# Exploring an antibody interface with L-rhamnose mutarotase

The target was L-rhamnose mutarotase from Pseudomonadota: MKTFVRILDLKDDDRLIEEYKRHHKAVWPQVIQSLRKTGVIDMNIYAFGNRLVMLLATEDEYQPEDAFQQYLSFDPACVEWEEKMGQYQQPVPGAPPGAKWVSMECCFSLSDYQ

The starting antibody Fv, with its heavy chain (HC) and light chain (LC) each numbered sequentially, was: VH: QVQLVQSGSELKKPGASVKVSCKASGYTFTNYAIHWVRQAPGQGLEWMGWINTESGETTYADDFKGRFVFSLDTSVSTAYLQISSLKAEDTAVYYCARLHWLGYEGDYWGQGTLVTVSS VL: DIVMTQSPLSLPVTPGEPASISCKSSQSLLSLDFNLNLLAWYLQKPGQSPQLLIYWASKRASGVPDRFSGSGSGTDFTLKISRVEAEDVGVYYCKQSLEGFAFGQGTKLEIK

Predicted structure:
Amino acid sequence: MKTFVRILDLKDDDRLIEEYKRHHKAVWPQVIQSLRKTGVIDMNIYAFGNRLVMLLATEDEYQPEDAFQQYLSFDPACVEWEEKMGQYQQPVPGAPPGAKWVSMECCFSLSDYQ
Amino acid sequence: QVQLVQSGSELKKPGASVKVSCKASGYTFTNYAIHWVRQAPGQGLEWMGWINTESGETTYADDFKGRFVFSLDTSVSTAYLQISSLKAEDTAVYYCARLHWLGYEGDYWGQGTLVTVSS
Amino acid sequence: DIVMTQSPLSLPVTPGEPASISCKSSQSLLSLDFNLNLLAWYLQKPGQSPQLLIYWASKRASGVPDRFSGSGSGTDFTLKISRVEAEDVGVYYCKQSLEGFAFGQGTKLEIK
């Protein structure tokens, strides 16, 4: 099992933040099914203000560079879902050009110490 | 049968205002943003910005911040472009369009509205 | 802002001959999340609204004839028409959708 931590901002408007959260209470079934097909075991998205943190757990075979493209290919509803969610999103400060969800570096792991 | 039907051409004097309508049909209006695109006579396409049809949140391209205002009436599935303090250089065809941020297919364009500004 | 540069701006073609249009962007159009180039090609026929021909650099939109093809990645993209027909007359635009939208200047295709 692999784990990833990613960040993304929402546009900094309380109404838009609440709408984004409301949409995630009833994610389209085709999106859920397609995420599982890419090897996602679990995904949790946390919010503080407009900052989102995604905790992603995947199968060992999961390929992060290819997974989102595969996800879009499984069902046209995934393209429409990402299109809709994109209306609420903005890059975090310092994100590379062309990135939305930015992977975070693990800078401390307690398990490295006795 | 997705359609975007725009209001008719307008002839205006400098300093006046105009409001172009874009009525959508054949889909759930609040599921897709509406984009506005300008085309001056003999010129290329210019993206003006977009409006989130669920929230009403707007984004304007830099050249269109100020006198250009996007708005909605979701009860009649209609988007509006209002241009205030009209200048001769605002003479153009204005399109509304349903486009994808991810660049997927399924684009729908209105027929365009010619706005002419002359004294 | 991402600037889109097309060449040529005018393209006279004999019917039945191939045509090629280049589009260059000031920045890579690769979406890192989706590994897709967010580049589209449109045709605007005289007196009409623009119509989508190609999306994601190389995918033909539904109903577009297979004589149209797109290629390229990153910053360099090409639209090709294998055999130009009279109905292909109009202005061709490339468009990026990675950061906002921006169109190229247009390439006017005319029959000689």
């Amino acid at each position: 099992m692999k784990t990833f931590v990613r960040i993304l901002d929402l546009k900094d408007d309380d109404r838009l933040i609440e709408e984004y959260k409301r949409h995630h209470k009833a994610v389209w079934p085709q999106v859920i099914q397609s995420l599982r097909k890419t090897g996602v075991i679990d995904m949790n998205i946390y919010a503080f203000g407009n900052r989102l943190v995604m905790l992603l757990a995947t199968e060992d075979e999961y390929q992060p560079e290819d997974a989102f493209q595969q996800y879009l290919s499984f069902d046209p509803a995934c393209v429409e879902w990402e299109e809709k969610m994109g209306q609420y999103q903005q890059p975090v400060p310092g994100a590379p050009p062309g990135a939305k969800w930015v992977s975070m570096e693990c800078c401390f792991s307690l398990s490295d110490y006795q | 049968q997705v359609q975007l039907v725009q209001s008719g051409s307008e002839l205006k004097k400098p300093g006046a205002s105009v409001k172009v309508s874009c009525k959508a049909s054949g889909y759930t209006f609040t599921n897709y943003a509406i984009h506005w695109v300008r085309q001056a006579p003999g010129q290329g396409l210019e993206w003006m910005g977009w409006i989130n049809t669920e929230s009403g949140e707007t984004t304007y391209a830099d050249d269109f911040k100020g006198r250009f205002v996007f708005s909605l009436d979701t009860s009649v599935s209609t988007a509006y472009l209002q241009i205030s303090s009209l200048k001769a250089e605002d003479t153009a065809v204005y399109y509304c369009a349903r486009l994808h941020w991810l660049g997927y297919e399924g684009d729908y364009w209105g027929q365009g509205t010619l706005v002419t500004v002359s004294s | 802002d991402i600037v889109m540069t097309q060449s040529p701006l005018s393209l006279p073609v004999t019917p039945g001959e191939p045509a090629s249009i280049s589009c260059k962007s000031s920045q890579s159009l690769l979406s890192l999340d989706f590994n897709l180039n967010l580049l589209a090609w449109y045709l605007q026929k005289p007196g009409q609204s623009p119509q989508l021909l190609i999306y994601w650099a190389s995918k033909r939109a539904s109903g577009v004839p297979d004589r149209f093809s797109g290629s390229g990645s990153g910053t360099d993209f090409t639209l090709k028409i294998s055999r130009v027909e009279a109905e292909d007359v109009g202005v061709y635009y490339c468009k990026q959708s990675l950061e906002g939208f921006a169109f190229g200047q247009g390439t006017k295709l005319e029959i000689k």

Every structure and outcome here reflects a model's prediction, and none was measured in a lab.

## HC CDR2 and the surrounding loops

The first mutant, HC E54A, sharply reduced predicted binding. This CDR2 glutamate had formed a salt bridge with target K84 and hydrogen bonds with target H23 and Y88, although it also sat near the like charge of target E19. With alanine, the model could not place the antibody reliably. In the starting design, those polar contacts apparently outweighed the repulsion.

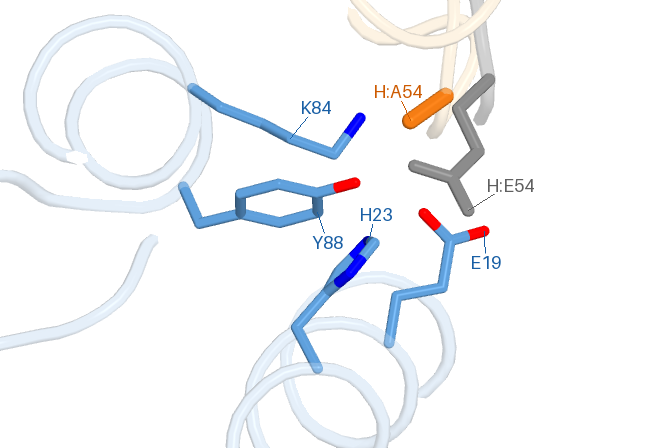
HC E54A is laid onto the baseline pose near target E19, H23, K84 and Y88, with the old side chain gray, the new one orange and target residues blue. In every panel, a dashed line is a polar contact in that particular model; some don't hold up in repeat predictions, and the text doesn't count them.

Combining HC Y32H, HC N52K and LC S31D made binding much less likely, by the model. HC Y32 had rested against target E80, HC N52 had hydrogen-bonded to target Q87, and LC S31 had grazed target G98. No dependable complex emerged, and no single change could be blamed.

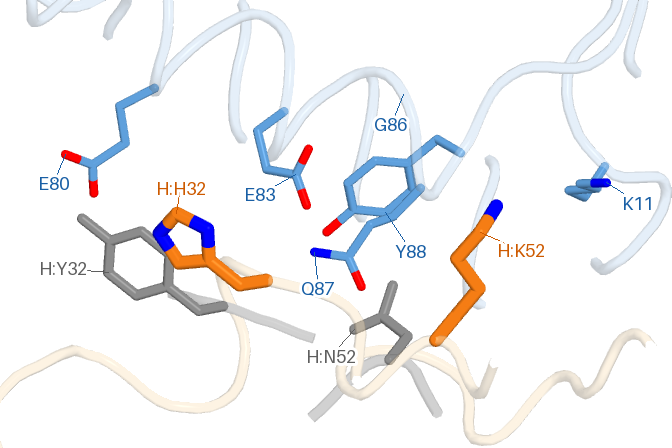
HC N52K and HC Y32H are shown with target K11, E80, E83, G86, Q87 and Y88.

## LC CDR1 and its neighbors

With LC N35E, predicted binding fell steeply. The asparagine had only brushed target E65, D66 and Q69, so there was little direct contact to lose. The mutant's placement was uncertain, but adding a negative charge beside two acidic residues plausibly caused repulsion.

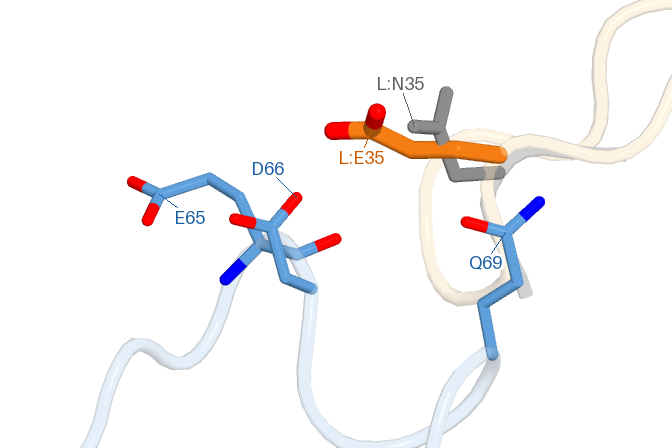
LC N35E is overlaid on the baseline pose beside target E65, D66 and Q69.

A mutant carrying HC N52K, LC F34I and LC N35D was also far less likely to bind, by the model, and had no settled orientation. It replaced a hydrogen-bond partner of target Q87, removed an aromatic ring lying against target F68, L72 and E82, and again put an acid near target E65 and D66. Any of these could have contributed.

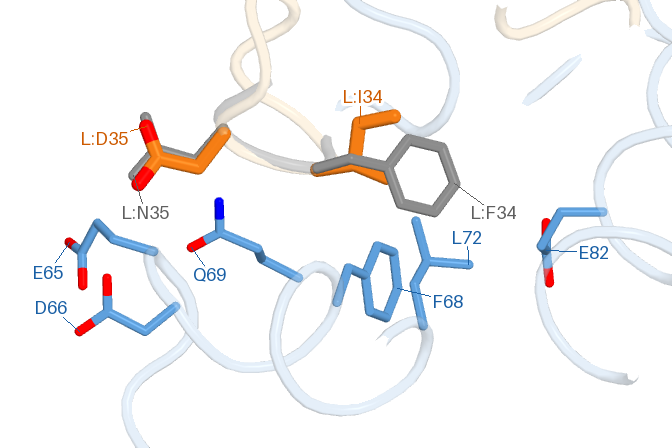
LC F34I and LC N35D are overlaid on the baseline pose with target E65, D66, F68, Q69, L72 and E82.

## HC CDR3 and the adjoining LC loops

Together, HC L99Y, HC Y104W and LC L32I greatly reduced predicted binding. HC L99 had lightly touched target E83, and HC Y104 had leaned on target V79. LC L32 had covered target G98 and A99, sharing a backbone hydrogen bond with the glycine. Larger rings or altered branching may have spoiled the fit, but the model offered no reliable structure to check.

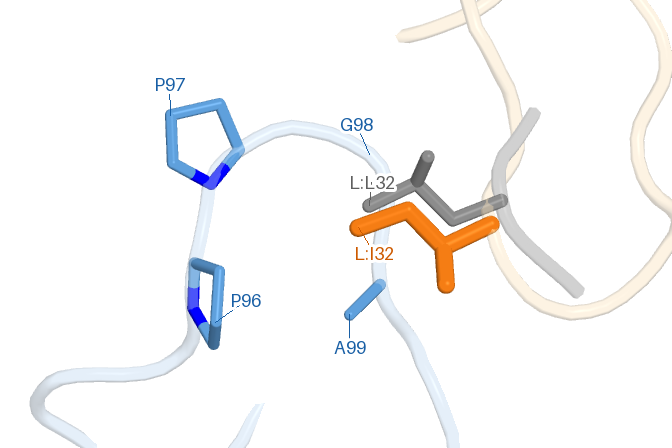
LC L32I is shown with target P96, P97, G98 and A99.

HC H100L improved predicted binding and became the baseline. The histidine had hydrogen-bonded to target E80 and packed against both E80 and E83. Leucine kept only the E83 contact, while HC N31 took up the bond to target E80 and also reached target W28. HC N52 lost its hydrogen bond to target Q87. A nonpolar side chain may have suited HC position 100 because another loop could satisfy the target's glutamate.

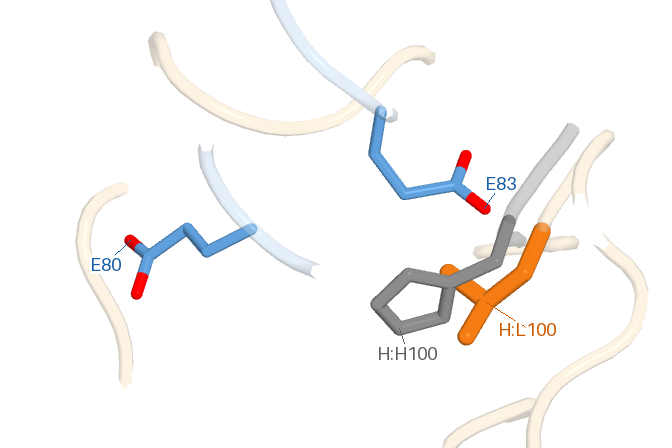
HC H100L is shown beside target E80 and E83.

On this new baseline, HC W101T reduced predicted binding. Tryptophan had spread across target E82, E83, G86 and K100 and hydrogen-bonded to the target backbone. Threonine made hydrogen bonds to target E83 but lost the broad packing, suggesting that polar contacts alone could not replace a large hydrophobic surface.

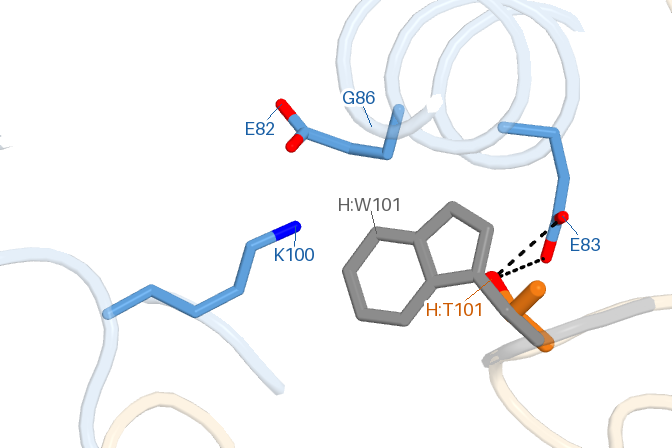
HC W101T is shown with target E82, E83, G86 and K100.

The model judged LC S31G much less likely to bind and found no convincing pose. Serine's faint contact with target G98 did not explain so large an effect. Glycine allows more backbone freedom and may have loosened LC CDR1.

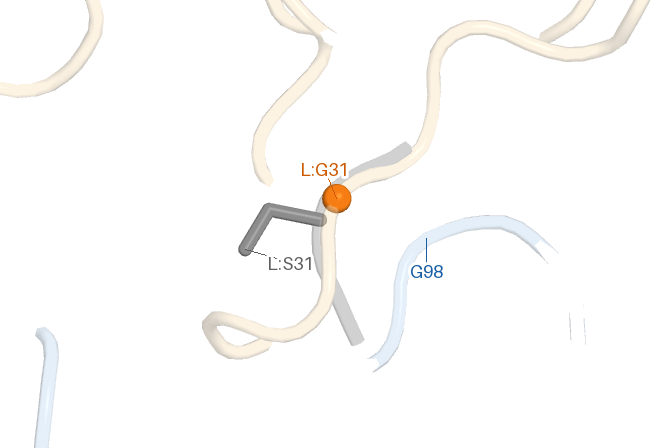
LC S31G is overlaid on the baseline pose next to target G98.

HC W101L left predicted binding essentially unchanged, and the baseline kept its tryptophan. Leucine preserved the backbone hydrogen bond to target E83 and lay against target G86 and Q87. Elsewhere, HC T30 and N31 rearranged their contacts around target K84 and Q87, and LC L32 let go of target G98. Set beside the threonine result, this suggested that HC position 101 needed hydrophobic bulk, though not necessarily a ring.

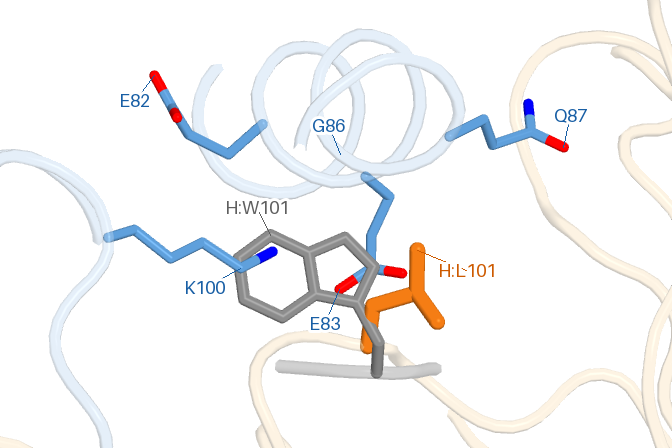
HC W101L is shown with target E82, E83, G86, Q87 and K100.

The combination of HC L102G, HC Y104K and LC S31N strongly reduced predicted binding and left the complex poorly defined. HC L102 had nestled against target L72 and E82, and HC Y104 against target V79, while LC S31 lay at the margin by target G98. Stripping hydrophobic cover from the target helices was a plausible cause, although the LC change could also have mattered.

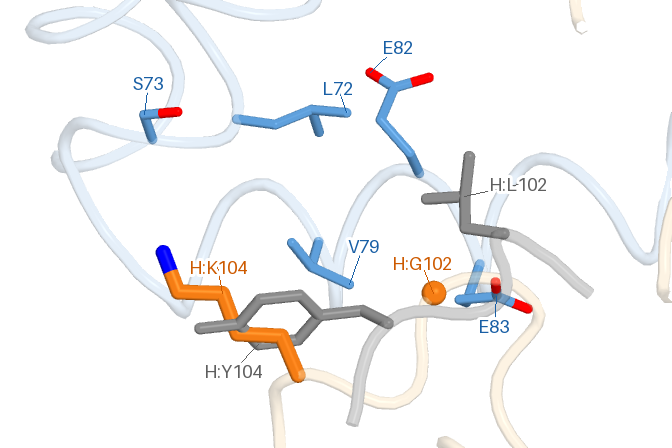
HC L102G and HC Y104K are shown with target L72, S73, V79, E82 and E83.

## The LC side of the interface

LC W56M brought a large drop in predicted binding. This CDR2 tryptophan had made only glancing contact with target L72, yet the methionine mutant had no reliable placement. The contacts did not account for that, though the ring may have supported neighboring loops.

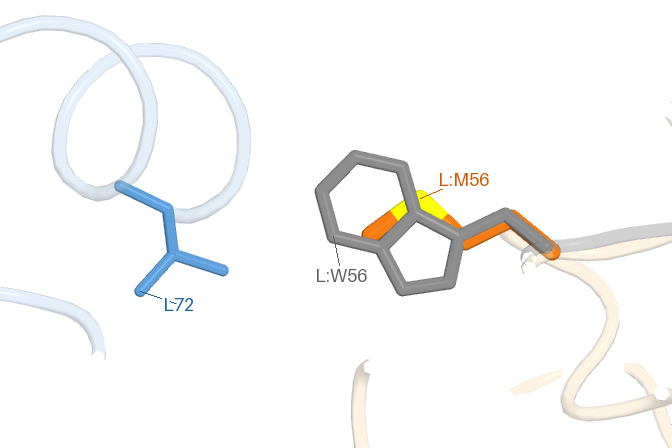
LC W56M is overlaid on the baseline pose near target L72.

After LC L32W, binding was far less likely, by the model. Leucine had fitted against target G98 and A99, close enough for a hydrogen bond between the two backbones. Tryptophan's double ring may have been too bulky for that spot, although no trustworthy pose was available to confirm it.

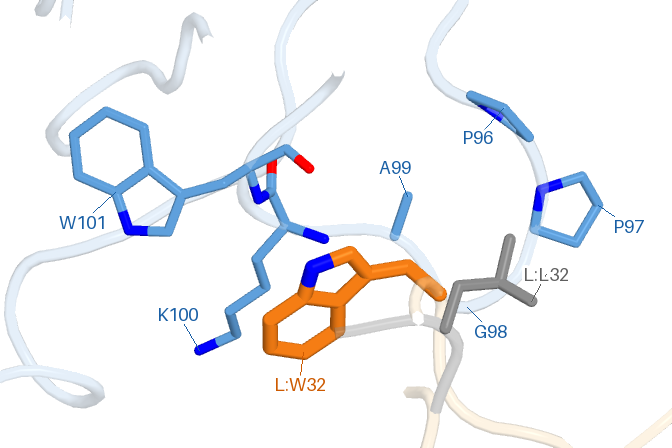
LC L32W is overlaid on the baseline pose along target P96 through W101.

Changing HC N52Q, LC L32Y and LC L98I at once improved predicted binding, and all three entered the baseline. HC Q52 stayed against target Q87. LC Y32 traded leucine's contacts for packing against target P96, while LC I98 touched target P97 as well as G98. HC CDR1 also shifted, with N31 leaving target W28 and engaging target K84. Proline rings make good partners for aromatic and aliphatic side chains, which may explain the gain, but no change was tested alone.

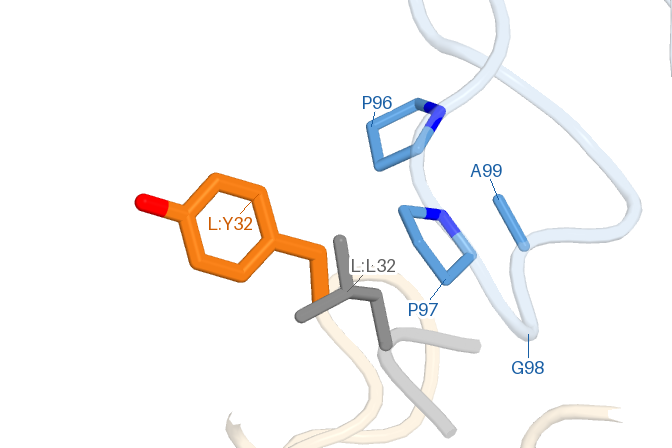
LC L32Y is shown with target P96, P97, G98 and A99.

## The loops along the target helices

Predicted binding was reduced by HC L100Q. Glutamine still touched target E83, as leucine had, but neighboring HC W101 lost its hydrogen bond to the backbone of target E82 and its packing against target E82 and G86. Leucine's value may have lain partly in positioning that tryptophan.

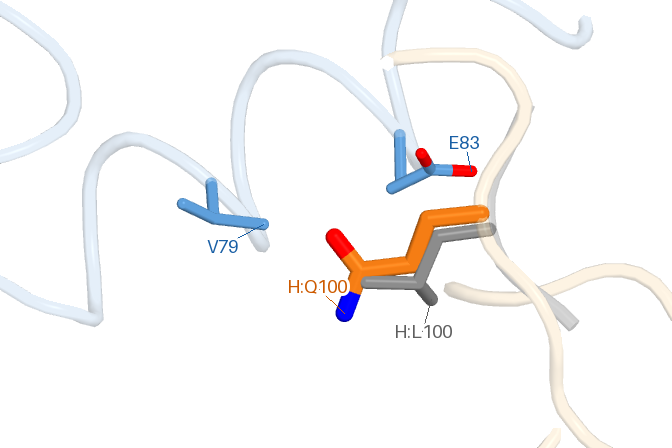
HC L100Q is shown beside target V79 and E83.

Pairing HC Q52E with HC E54A made the antibody more likely to bind, by the model, and both changes were carried forward. HC E52 remained against target Q87 and gained a salt bridge to target K11. HC A54 kept a backbone hydrogen bond to target Q87, gave up the contacts with target Y88, and no longer placed a charge near target E19.

The same alanine had sharply reduced predicted binding in the starting design. Here, the loop's acid had in effect moved to a seemingly better site, though the other changes accumulated by then may also have helped.

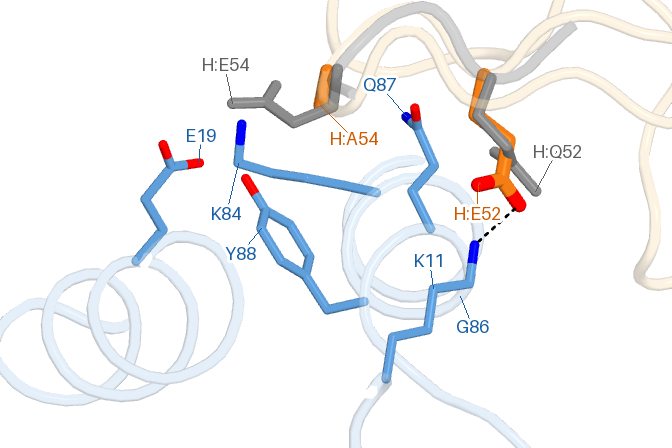
HC Q52E and HC E54A are shown with target K11, E19, K84, G86, Q87 and Y88.

HC Y32V with LC I98T lowered predicted binding. The tyrosine had lain across target E80 and E83, whereas valine only skimmed target E83 and Q87. Threonine held neither of isoleucine's contacts with target P97 and G98. HC W101 again slipped away from target E82 and G86, and new packing by HC N31 and A54 apparently did not compensate. Either change could have been responsible.

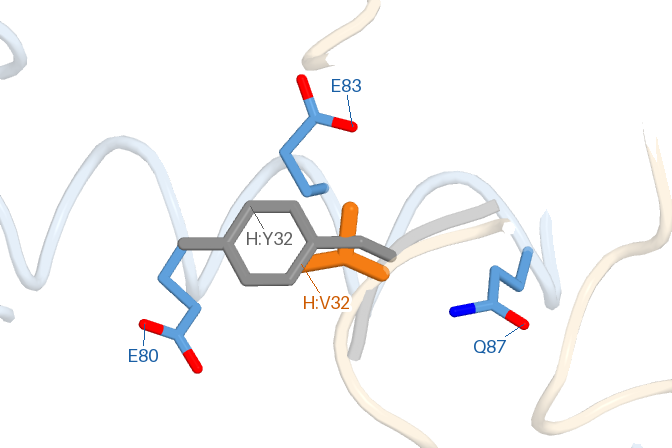
HC Y32V is shown with target E80, E83 and Q87.

The mutant with HC L100D, LC L36E and LC K59E was much less likely to bind, by the model, which could not settle on a pose. HC L100 had packed against target E83, while LC L36 and, more faintly, LC K59 had touched target Q69. Adding three acids to face an already acidic surface probably combined repulsion with lost packing.

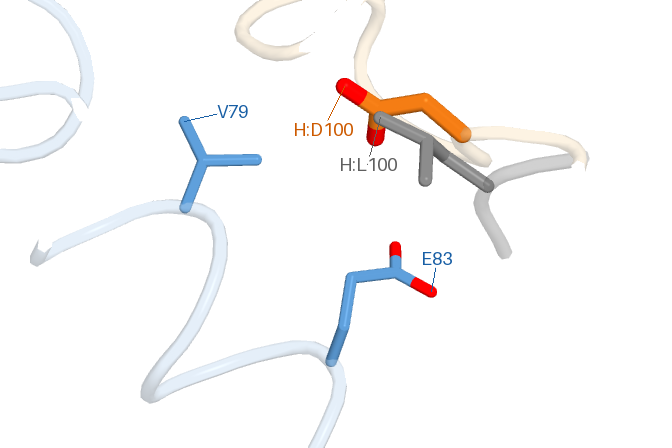
HC L100D is overlaid on the baseline pose beside target V79 and E83.

## The interface as a whole

The best design was the baseline reached with HC Q52E and HC E54A, and its sequence was: VH: QVQLVQSGSELKKPGASVKVSCKASGYTFTNYAIHWVRQAPGQGLEWMGWIETASGETTYADDFKGRFVFSLDTSVSTAYLQISSLKAEDTAVYYCARLLWLGYEGDYWGQGTLVTVSS VL: DIVMTQSPLSLPVTPGEPASISCKSSQSLLSYDFNLNLLAWYLQKPGQSPQLLIYWASKRASGVPDRFSGSGSGTDFTLKISRVEAEDVGVYYCKQSIEGFAFGQGTKLEIK

It differed from the start by HC N52E, E54A and H100L, and by LC L32Y and L98I. Its predicted binding was greatly improved over the starting design, and the model was confident in its interface.

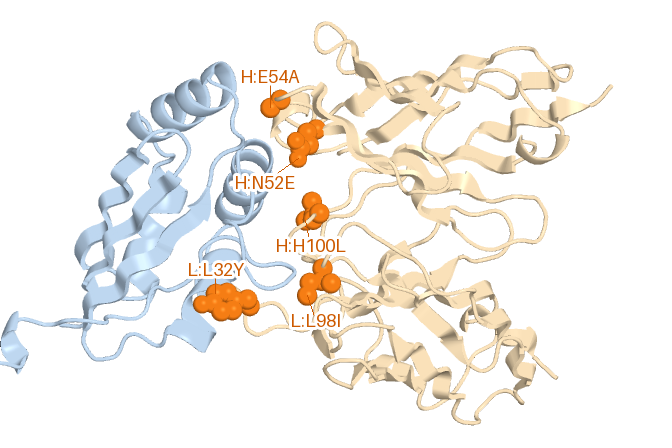
The final complex is shown with the target pale blue, the antibody pale orange and the side chains that differ from the start as orange spheres.

The predictions favored a hydrophobic HC CDR3 against the target helix around V79, E82 and E83: leucine at HC 100, tryptophan or leucine at HC 101, and the retained HC L102 and Y104. Beside these, aromatic HC Y32 covered target E80 and E83, polar HC N31 bonded to target E80 and K84, and backbone groups in HC CDR1 and CDR2 held target Q87. Acids fitted at HC 52 and 57, where both paired with target K11.

On the LC side, the favored design set Y32 and I98 against the target loop around P96 and P97, with LC D33 bonding to the backbone of target K100 and W101. LC F34, L36 and W56 supplied hydrophobic cover for target F68, Q69 and L72.

The predictions argued against new acids near target E65 and D66, polar replacements at HC 100 or 101, tryptophan at LC 32, and removing HC E54 without a compensating change. They also favored keeping LC S31, N35 and W56, where single changes proved costly despite scant initial contact with the target.